# Tuning a minibinder against a FeoA-like domain

The surface covered by this binder consists of an exposed strand edge, a neighbouring patch of sheet and a shallow hydrophobic site between helices, all bordered by positive side chains. It belongs to a ferrous iron transporter FeoA-like domain-containing protein from a Gammaproteobacteria bacterium. The 82-residue minibinder meets it mainly with two strands and its second helix.

Target sequence: MFTGVNERMSSHPLSDTPVGQKVRLVAISGGKQLSRRLLALGLTVGSELEVLHHRGRGVVVAKQGNRVALGKGIAEKIHAVKLD

Starting binder sequence: SNADEDVLVRLTPGGGVEEVGFYVPPEYLPYVRRIIRRYLRRINAVARGELTPEKLDEILRLMEEMEEEMERLIRELEEAQQ

A model of the two together, with the target as the first chain:
Amino acid sequence: MFTGVNERMSSHPLSDTPVGQKVRLVAISGGKQLSRRLLALGLTVGSELEVLHHRGRGVVVAKQGNRVALGKGIAEKIHAVKLD
Amino acid sequence: SNADEDVLVRLTPGGGVEEVGFYVPPEYLPYVRRIIRRYLRRINAVARGELTPEKLDEILRLMEEMEEEMERLIRELEEAQQ
Repeated sequence: MFTGVNERMSSHPLSDTPVGQKVRLVAISGGKQLSRRLLALGLTVGSELEVLHHRGRGVVVAKQGNRVALGKGIAEKIHAVKLD
Repeated sequence: SNADEDVLVRLTPGGGVEEVGFYVPPEYLPYVRRIIRRYLRRINAVARGELTPEKLDEILRLMEEMEEEMERLIRELEEAQQ
């Protein structure tokens, strides 16, 4: 059983994720083109990352020290659950 | 008709941008390339050295401005085709 099954009930867009919060990606709603581009950056469903900064709906995230800045069009389409 | 205008960049620890991802309809790409190149140069300049919170904010601000300028241009091009 995936630990993420119950977490889907509380999922939220990265654009709404507080700075400093660690999350696991659970869905990408932007289609195959977006998913492929994110995969090239090491970001896929199941990835664990931390939000480092917000401006408006854009975010910067870190995955194992690598940083990616995501514009609002992307950050709104990536859904995540809180990690504790 | 362009819900998938996506901008993302990978930031390096030593500064700079390694990768930029975005999507515009192919017929609009020649028109937006100049905008994209101009903003990437500015983002690269900001991203040098340590990525402080102030730099991250400026990078996102520049990405927001780039998206807005592209949206305006695409909207104008679509209206001219009517």

All structures and binding outcomes here come from a structure prediction model, not from experiments. Every mutation is in the binder. Each mutant is built on and compared with the baseline, the best design so far, which is initially the starting binder.

## 1. p.Val9Trp + p.Tyr23Asn

Val9, in the first strand, forms a backbone hydrogen bond with target Ala69, while Tyr23, in the second, rests against target Gln33 and Arg37. The mutant is predicted to weaken binding. Trp9 keeps the backbone bond, but Asn23 only grazes Arg37. Although Val20 gains contacts, losing the ring's packing surface may be costly, as may the bulk of tryptophan.

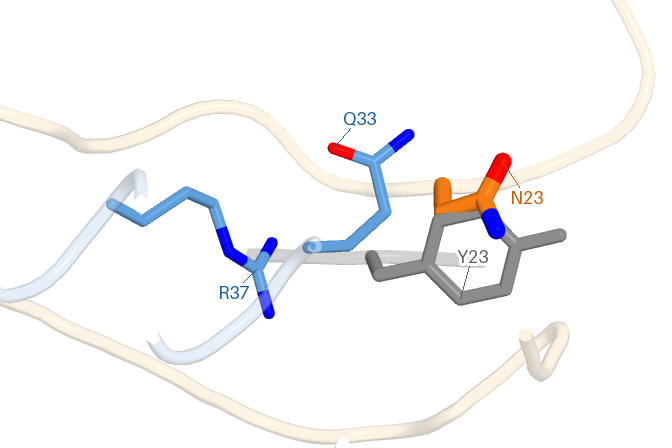
p.Tyr23Asn near target Gln33 and Arg37, with the old side chain in gray, the new one in orange and target residues in blue. These views use one predicted model apiece and draw its polar contacts as dashes; the text counts only contacts that most of the models share.

## 2. p.Asp6Met + p.Asp57Gln + p.Met63Tyr

First-strand Asp6 touches target Ile74 and forms a salt bridge with Lys77. In the second helix, Asp57 engages target His53 and Arg55, and Met63 lies against target Ala69 and Leu70. Predicted affinity decreases sharply, and no reliable pose emerges. Removing two acids from a positive surface could be responsible, as could replacing flexible methionine with a rigid ring.

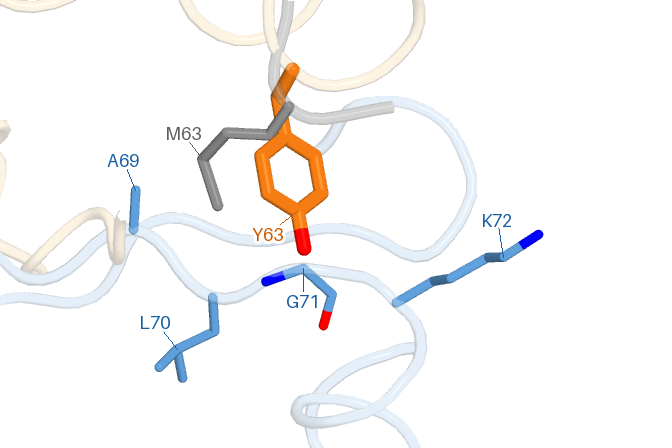
p.Met63Tyr overlaid on the baseline pose, with target Ala69, Leu70, Gly71 and Lys72.

## 3. p.Leu60Val + p.Glu71Ser

Helical Leu60 nestles among target His54, Arg55, Gly58, Val59 and Val60, whereas Glu71 just brushes target Lys72. These mutations are predicted to destabilize the complex severely. The binder's new Val60 packs only against Arg55 and Gly58, and Ser71 has no lasting contact. The shorter valine probably leaves its site underfilled.

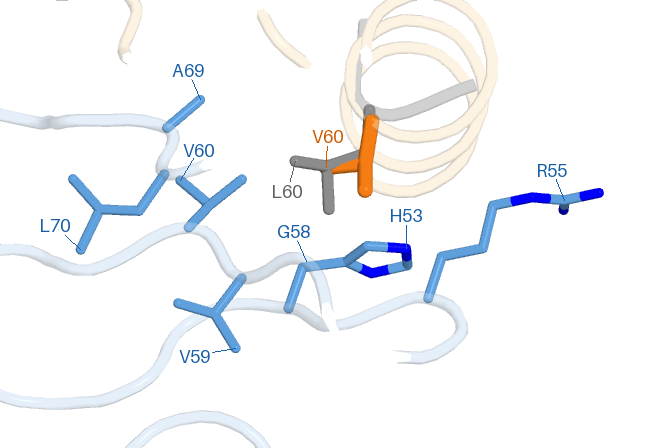
p.Leu60Val amid target Arg55, Gly58, Val59 and Val60.

## 4. p.Glu5Arg + p.Asp6Ser + p.Leu56Asn

Glu5 has no steady partner, Asp6 contacts target Ile74 and Lys77, and helical Leu56 leans on target His53 and Val60. The combination is predicted to be neutral, so the baseline stays. Arg5 remains free, Asn56 keeps both neighbours, and Ser6 still touches Ile74 while trading the salt bridge for a hydrogen bond to the target's Lys72 backbone. That bridge appears replaceable.

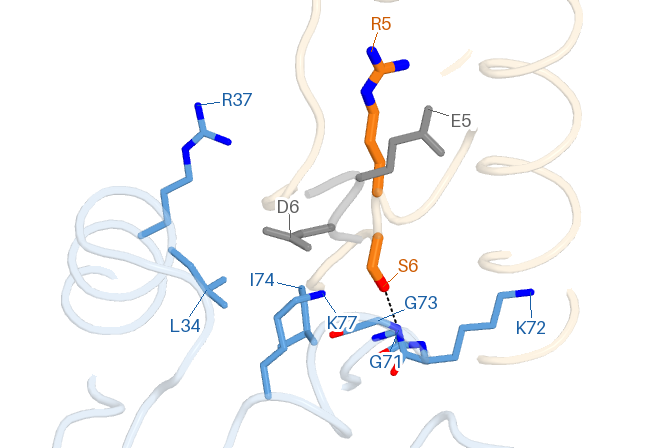
p.Asp6Ser and p.Glu5Arg beside target Lys72, Ile74 and Lys77.

## 5. p.Val9Leu + p.Tyr23Leu

Val9 pairs through its backbone with target Ala69, and Tyr23 lies on target Gln33 and Arg37. This pair is predicted to strengthen binding and becomes the baseline. Leu9 preserves the pairing, while Leu23 now packs against target Leu34 and Ile74. Matching an aliphatic side chain to aliphatic partners is a plausible gain, though neither mutation is tested alone.

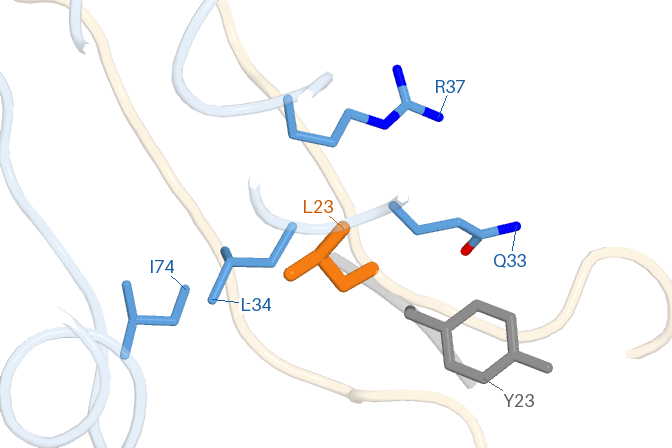
p.Tyr23Leu with target Gln33, Leu34, Arg37 and Ile74.

## 6. p.Leu60Arg + p.Arg61Ile

Leu60 occupies its site on the target sheet, and adjacent Arg61 lies against target Arg55. The mutant is predicted to be highly deleterious, with no trustworthy docking arrangement. A likely cause is that Arg60 would bring a long, positive side chain into a snug site beside the target's own arginine.

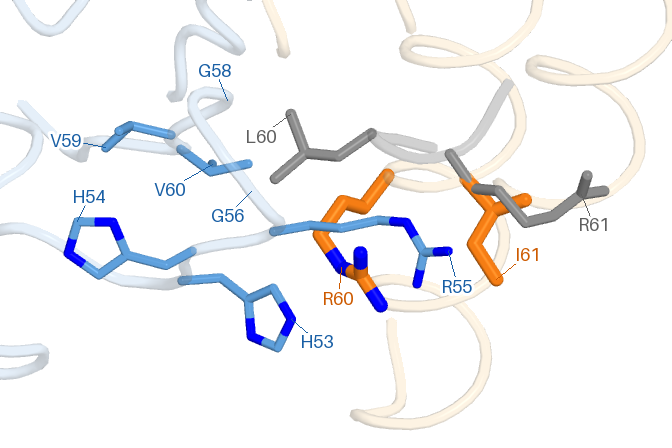
p.Leu60Arg and p.Arg61Ile overlaid on the baseline pose, near target His53, Arg55 and Val60.

## 7. p.Leu73Lys

Leu73 sits in the second helix without a steady target contact. Predicted affinity is essentially unchanged, and the baseline is kept. Lys73 also stays clear of the target, which probably explains why a new charge is tolerated.

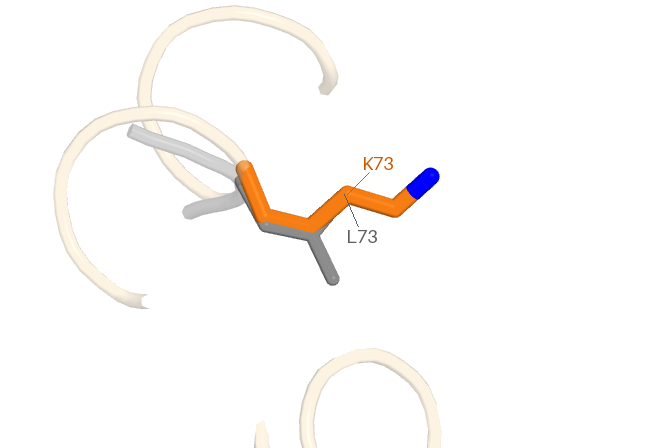
p.Leu73Lys, with no target residue close enough to be drawn.

## 8. p.Asp4Phe + p.Asp6Gly + p.Leu73Lys

Asp4, in the N-terminal loop, forms a salt bridge with target Lys77. Asp6 rests on target Ile74, and Leu73 is outside the interface. Together the mutations are predicted to stabilize the complex, and all three enter the baseline.

Phe4 and Lys73 have no steady partners, and Gly6 only skims Ile74. Binder Glu5 takes over the Lys77 bridge, while Glu64 loses its bridge to target Arg55. Because p.Leu73Lys alone is predicted to be neutral, the gain probably arises near the N-terminus, perhaps because glycine lets the strand settle more easily.

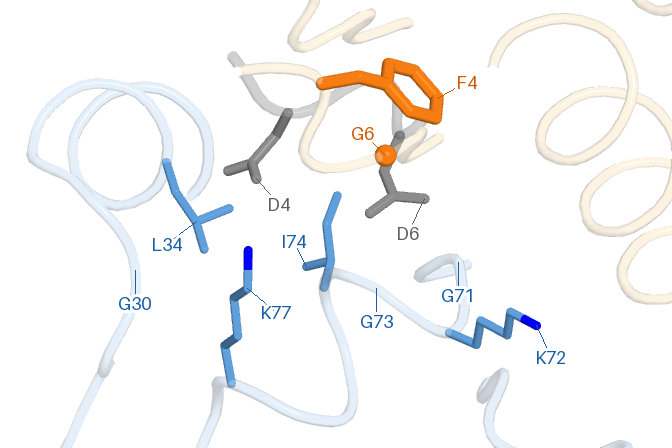
p.Asp6Gly and p.Asp4Phe near target Lys72, Ile74 and Lys77.

## 9. p.Leu11Arg + p.Glu19Met + p.Met63His

First-strand Leu11 both packs against target Arg67 and pairs with its backbone. Second-strand Glu19 touches target Leu41, and Met63 covers target Ala69 and Leu70. Binding is predicted to weaken greatly. Arg11 retains only the backbone bond, Met19 disengages, and His63 merely grazes target Gly71. Packing is lost at all three positions, and Arg11 may also repel Arg67.

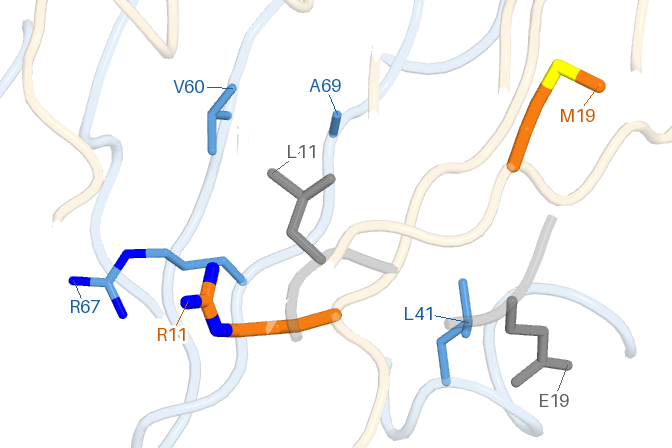
p.Leu11Arg and p.Glu19Met with target Leu41 and Arg67.

## 10. p.Leu9Gln + p.Pro53Phe + p.Ile59Val

Leu9 pairs with target Ala69. In the second helix, Pro53 lightly touches target His53, and Ile59 has no steady partner. A large decrease in predicted affinity follows. Gln9 keeps the backbone bond, Phe53 packs on His53 and Val59 brushes Ala69, though Leu23 loses target Ile74. These contacts explain little of the drop; polar glutamine or the smaller valine might disturb the binder's own packing.

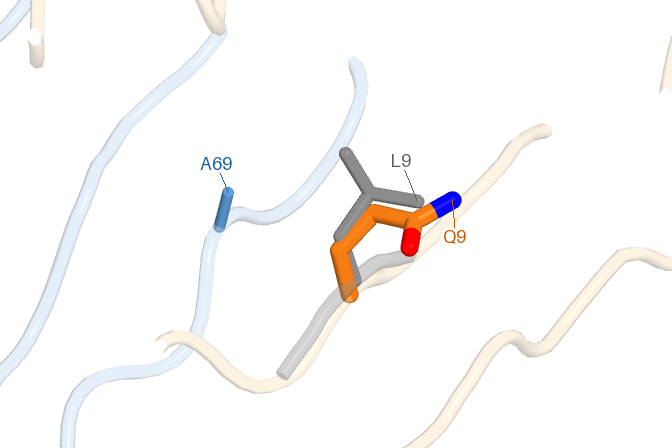
p.Leu9Gln beside target Ala69.

## 11. p.Val7Phe + p.Leu8Val + p.Leu60Lys

In the first strand, Val7 pairs with the backbone of target Gly71, and Leu8 packs against target Leu41 and Ile74. Leu60 fills its site on the sheet. The trio is predicted to be strongly deleterious, and the model cannot place the binder with confidence. Charge at position 60 is again suspect, but the strand mutations could also spoil the fit.

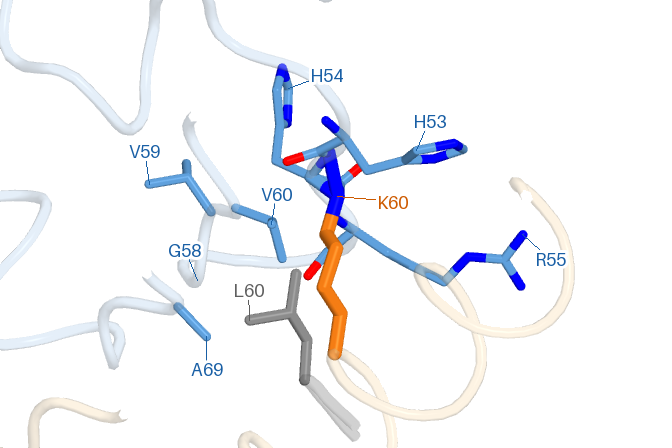
p.Leu60Lys with target His53, Arg55, Gly58 and Val60.

## 12. p.Glu5Ala + p.Arg10Ala + p.Asp57Asn

Glu5 bridges to target Lys77, and first-strand Arg10 touches target Leu41 and hydrogen-bonds to the Ala40 backbone. Asp57 has a hydrogen bond to target His53 and a salt bridge to Arg55. The predicted effect is neutral, leaving the baseline in place.

Both alanines make only glancing contacts, and Asn57 simply packs against Arg55. Meanwhile, binder Glu64 regains its Arg55 bridge and Glu67 bonds to the target's Lys72 backbone. Such polar contacts seem able to substitute for one another.

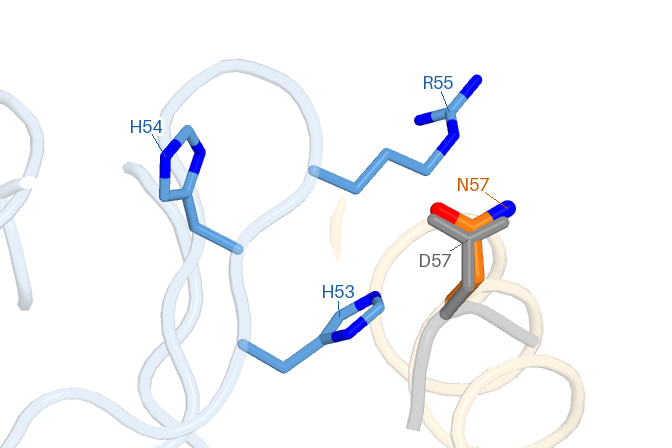
p.Asp57Asn near target His53, His54 and Arg55.

## 13. p.Gly21Trp + p.Leu51Asp + p.Arg61Trp

Second-strand Gly21 and loop residue Leu51 lightly touch target Arg37 and Arg67, respectively, while Arg61 lies on target Arg55. This mutant is predicted to destabilize the complex. Trp21 packs on Arg37, Trp61 packs on Arg55 and Asp51 bridges to Arg67, although Glu19 loses target Leu41. The mostly favorable-looking contacts do not account for the result.

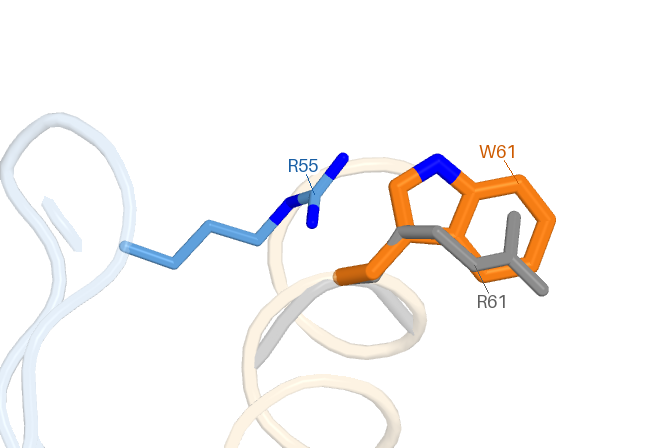
p.Arg61Trp beside target Arg55.

## 14. p.Gly6Leu

Gly6 makes only slight contact with target Ile74. With leucine here, predicted affinity decreases. Leu6 just skims target Gly73 and Ile74, while Arg10 loses its packing on target Leu41 and Leu23 on Ile74. The added bulk may nudge the strands out of place, which fits the tolerance of serine in mutant 4.

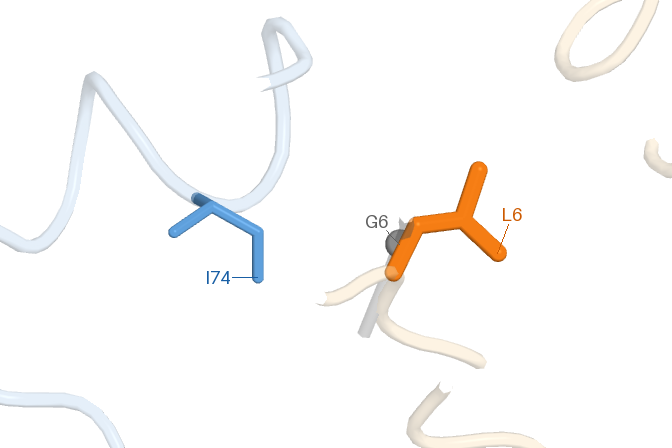
p.Gly6Leu next to target Ile74.

## 15. p.Leu60Tyr

Leu60 contacts target His53 to Arg55 and Gly58 to Val60. This single mutation is predicted to weaken binding drastically. Tyr60 reaches target Ala69 and hydrogen-bonds to the Val60 backbone, but gives up His53, His54 and Val59. Binder Leu56 also loses target Val60. Alongside the valine, arginine and lysine mutants, this suggests a site selective for leucine's size and nonpolar shape.

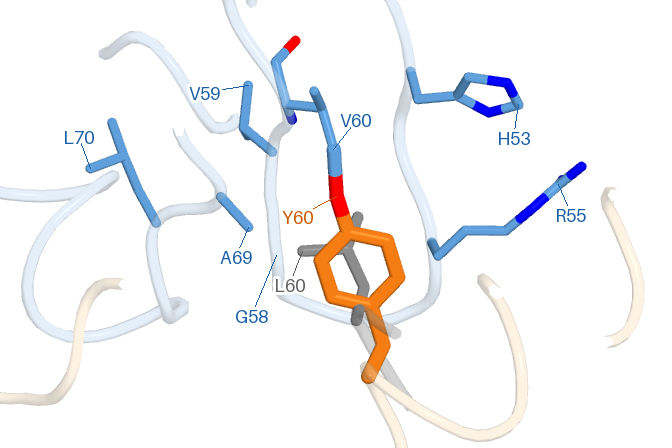
p.Leu60Tyr among target His53, Arg55, Val60 and Ala69.

## 16. p.Leu11Arg + p.Val20Leu

Leu11 packs and pairs with target Arg67, and second-strand Val20 forms a backbone hydrogen bond to target Arg37. The pair is predicted to be deleterious. Arg11 only brushes target Asn66, and Leu20 loses contact.

The first strand slips by two residues, so Val7 now pairs with target Ala69 and Leu9 with Arg67. Since Arg11 keeps its pairing in mutant 9, crowding by Leu20 may contribute to the slip.

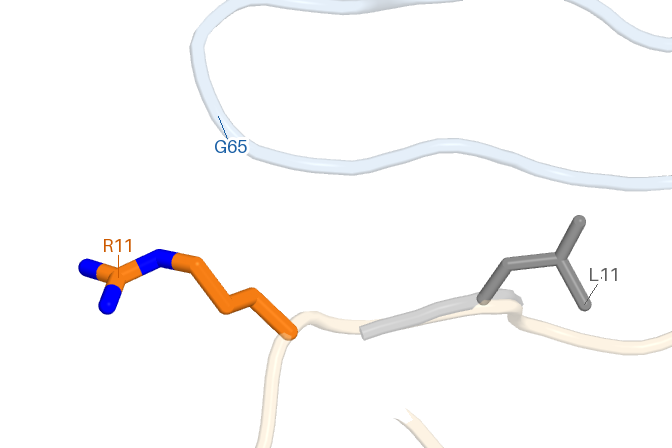
p.Leu11Arg near target Gly65, with the baseline binder overlaid on the mutant's pose.

## 17. p.Val20Ala

Val20 engages target Arg37 through a backbone hydrogen bond. Alanine is predicted to be beneficial, and this mutant becomes the baseline. Ala20 keeps the bond, Arg10 gains target Asn66 and Glu67 engages target Lys72, while Glu5 loses its Lys77 bridge and Met63 loses target Leu70. A smaller side chain probably lets the binder seat more comfortably, consistent with the leucine in mutant 16.

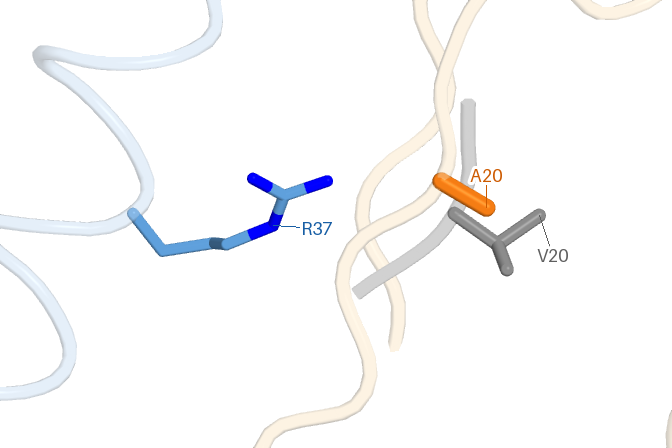
p.Val20Ala beside target Arg37.

## 18. p.Asp57Ile + p.Glu71Asp

Asp57 bonds to target His53 and Arg55, and Glu71 now forms a salt bridge with target Lys72. Binding is predicted to weaken. Ile57 only packs against Arg55, the shorter Asp71 falls out of contact, and Arg10 loses its bond to target Ala40. Asparagine at 57 is tolerated in mutant 12, so lost charge there is an incomplete explanation; isoleucine's nonpolar branching or the missing Lys72 bridge may matter.

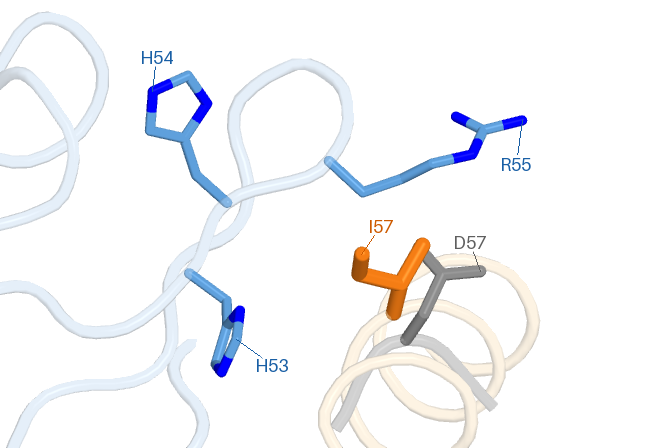
p.Asp57Ile with target His53, His54 and Arg55.

## 19. p.Leu8Glu + p.Leu51Phe

Leu8 is surrounded by target Arg37, Leu38, Leu41, Leu70 and Ile74, while Leu51 rests on target Arg67. Predicted affinity decreases steeply. Phe51 keeps its partner, and Glu8 gains a salt bridge to Arg37 but loses Leu38 and Leu70. The bridge probably cannot repay the cost of putting a carboxylate among hydrophobic side chains.

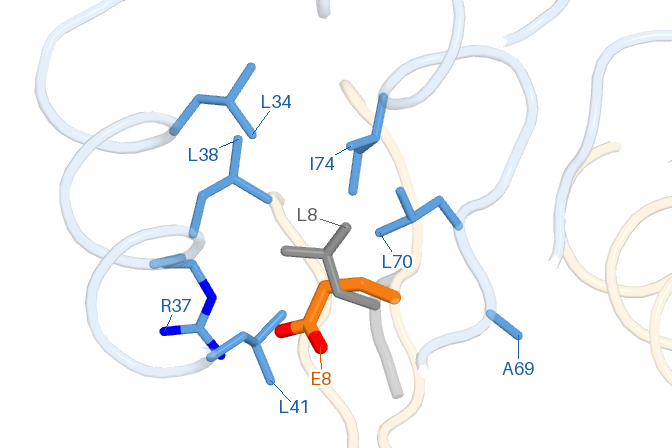
p.Leu8Glu with target Arg37, Leu38, Leu41, Leu70 and Ile74.

## What this target wants from a binder

The best design is mutant 17, carrying p.Asp4Phe + p.Asp6Gly + p.Val9Leu + p.Val20Ala + p.Tyr23Leu + p.Leu73Lys. Its interface is modelled with confidence, and its predicted affinity is far higher than that of the starting binder.

Final binder sequence: SNAFEGVLLRLTPGGGVEEAGFLVPPEYLPYVRRIIRRYLRRINAVARGELTPEKLDEILRLMEEMEEEMERKIRELEEAQQ

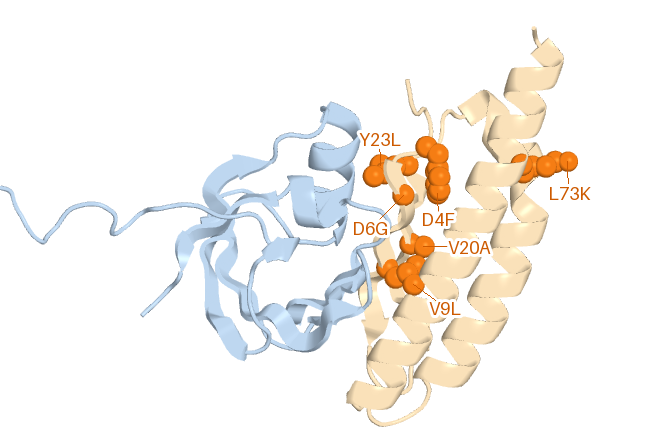
The final complex, with the target in pale blue, the binder in pale orange and side chains that differ from the start as orange spheres.

The predictions favor a binder strand paired in register with the target's edge, with positions 7, 9 and 11 bonded to target Gly71, Ala69 and Arg67. Two leucines appear to anchor it: Leu8 in the hydrophobic site between helices, and Leu60 on the sheet. The evidence is firmest for Leu60, since position 8 changes only in combination.

Around these anchors, the predictions favor leucine at binder positions 9, 11 and 23 and methionine at 63, although these preferences also come from combined mutations. Single mutations support small residues at 6 and 20. Acids at 57 and 71 complement target Arg55 and Lys72, but individual salt bridges often seem replaceable.

The changes to avoid are charge at either anchor, a shorter or aromatic residue at 60, bulk at 6 or 20, and probably arginine at 11. In these models, an extra hydrogen bond or salt bridge does not make up for a poorly fitted hydrophobic anchor.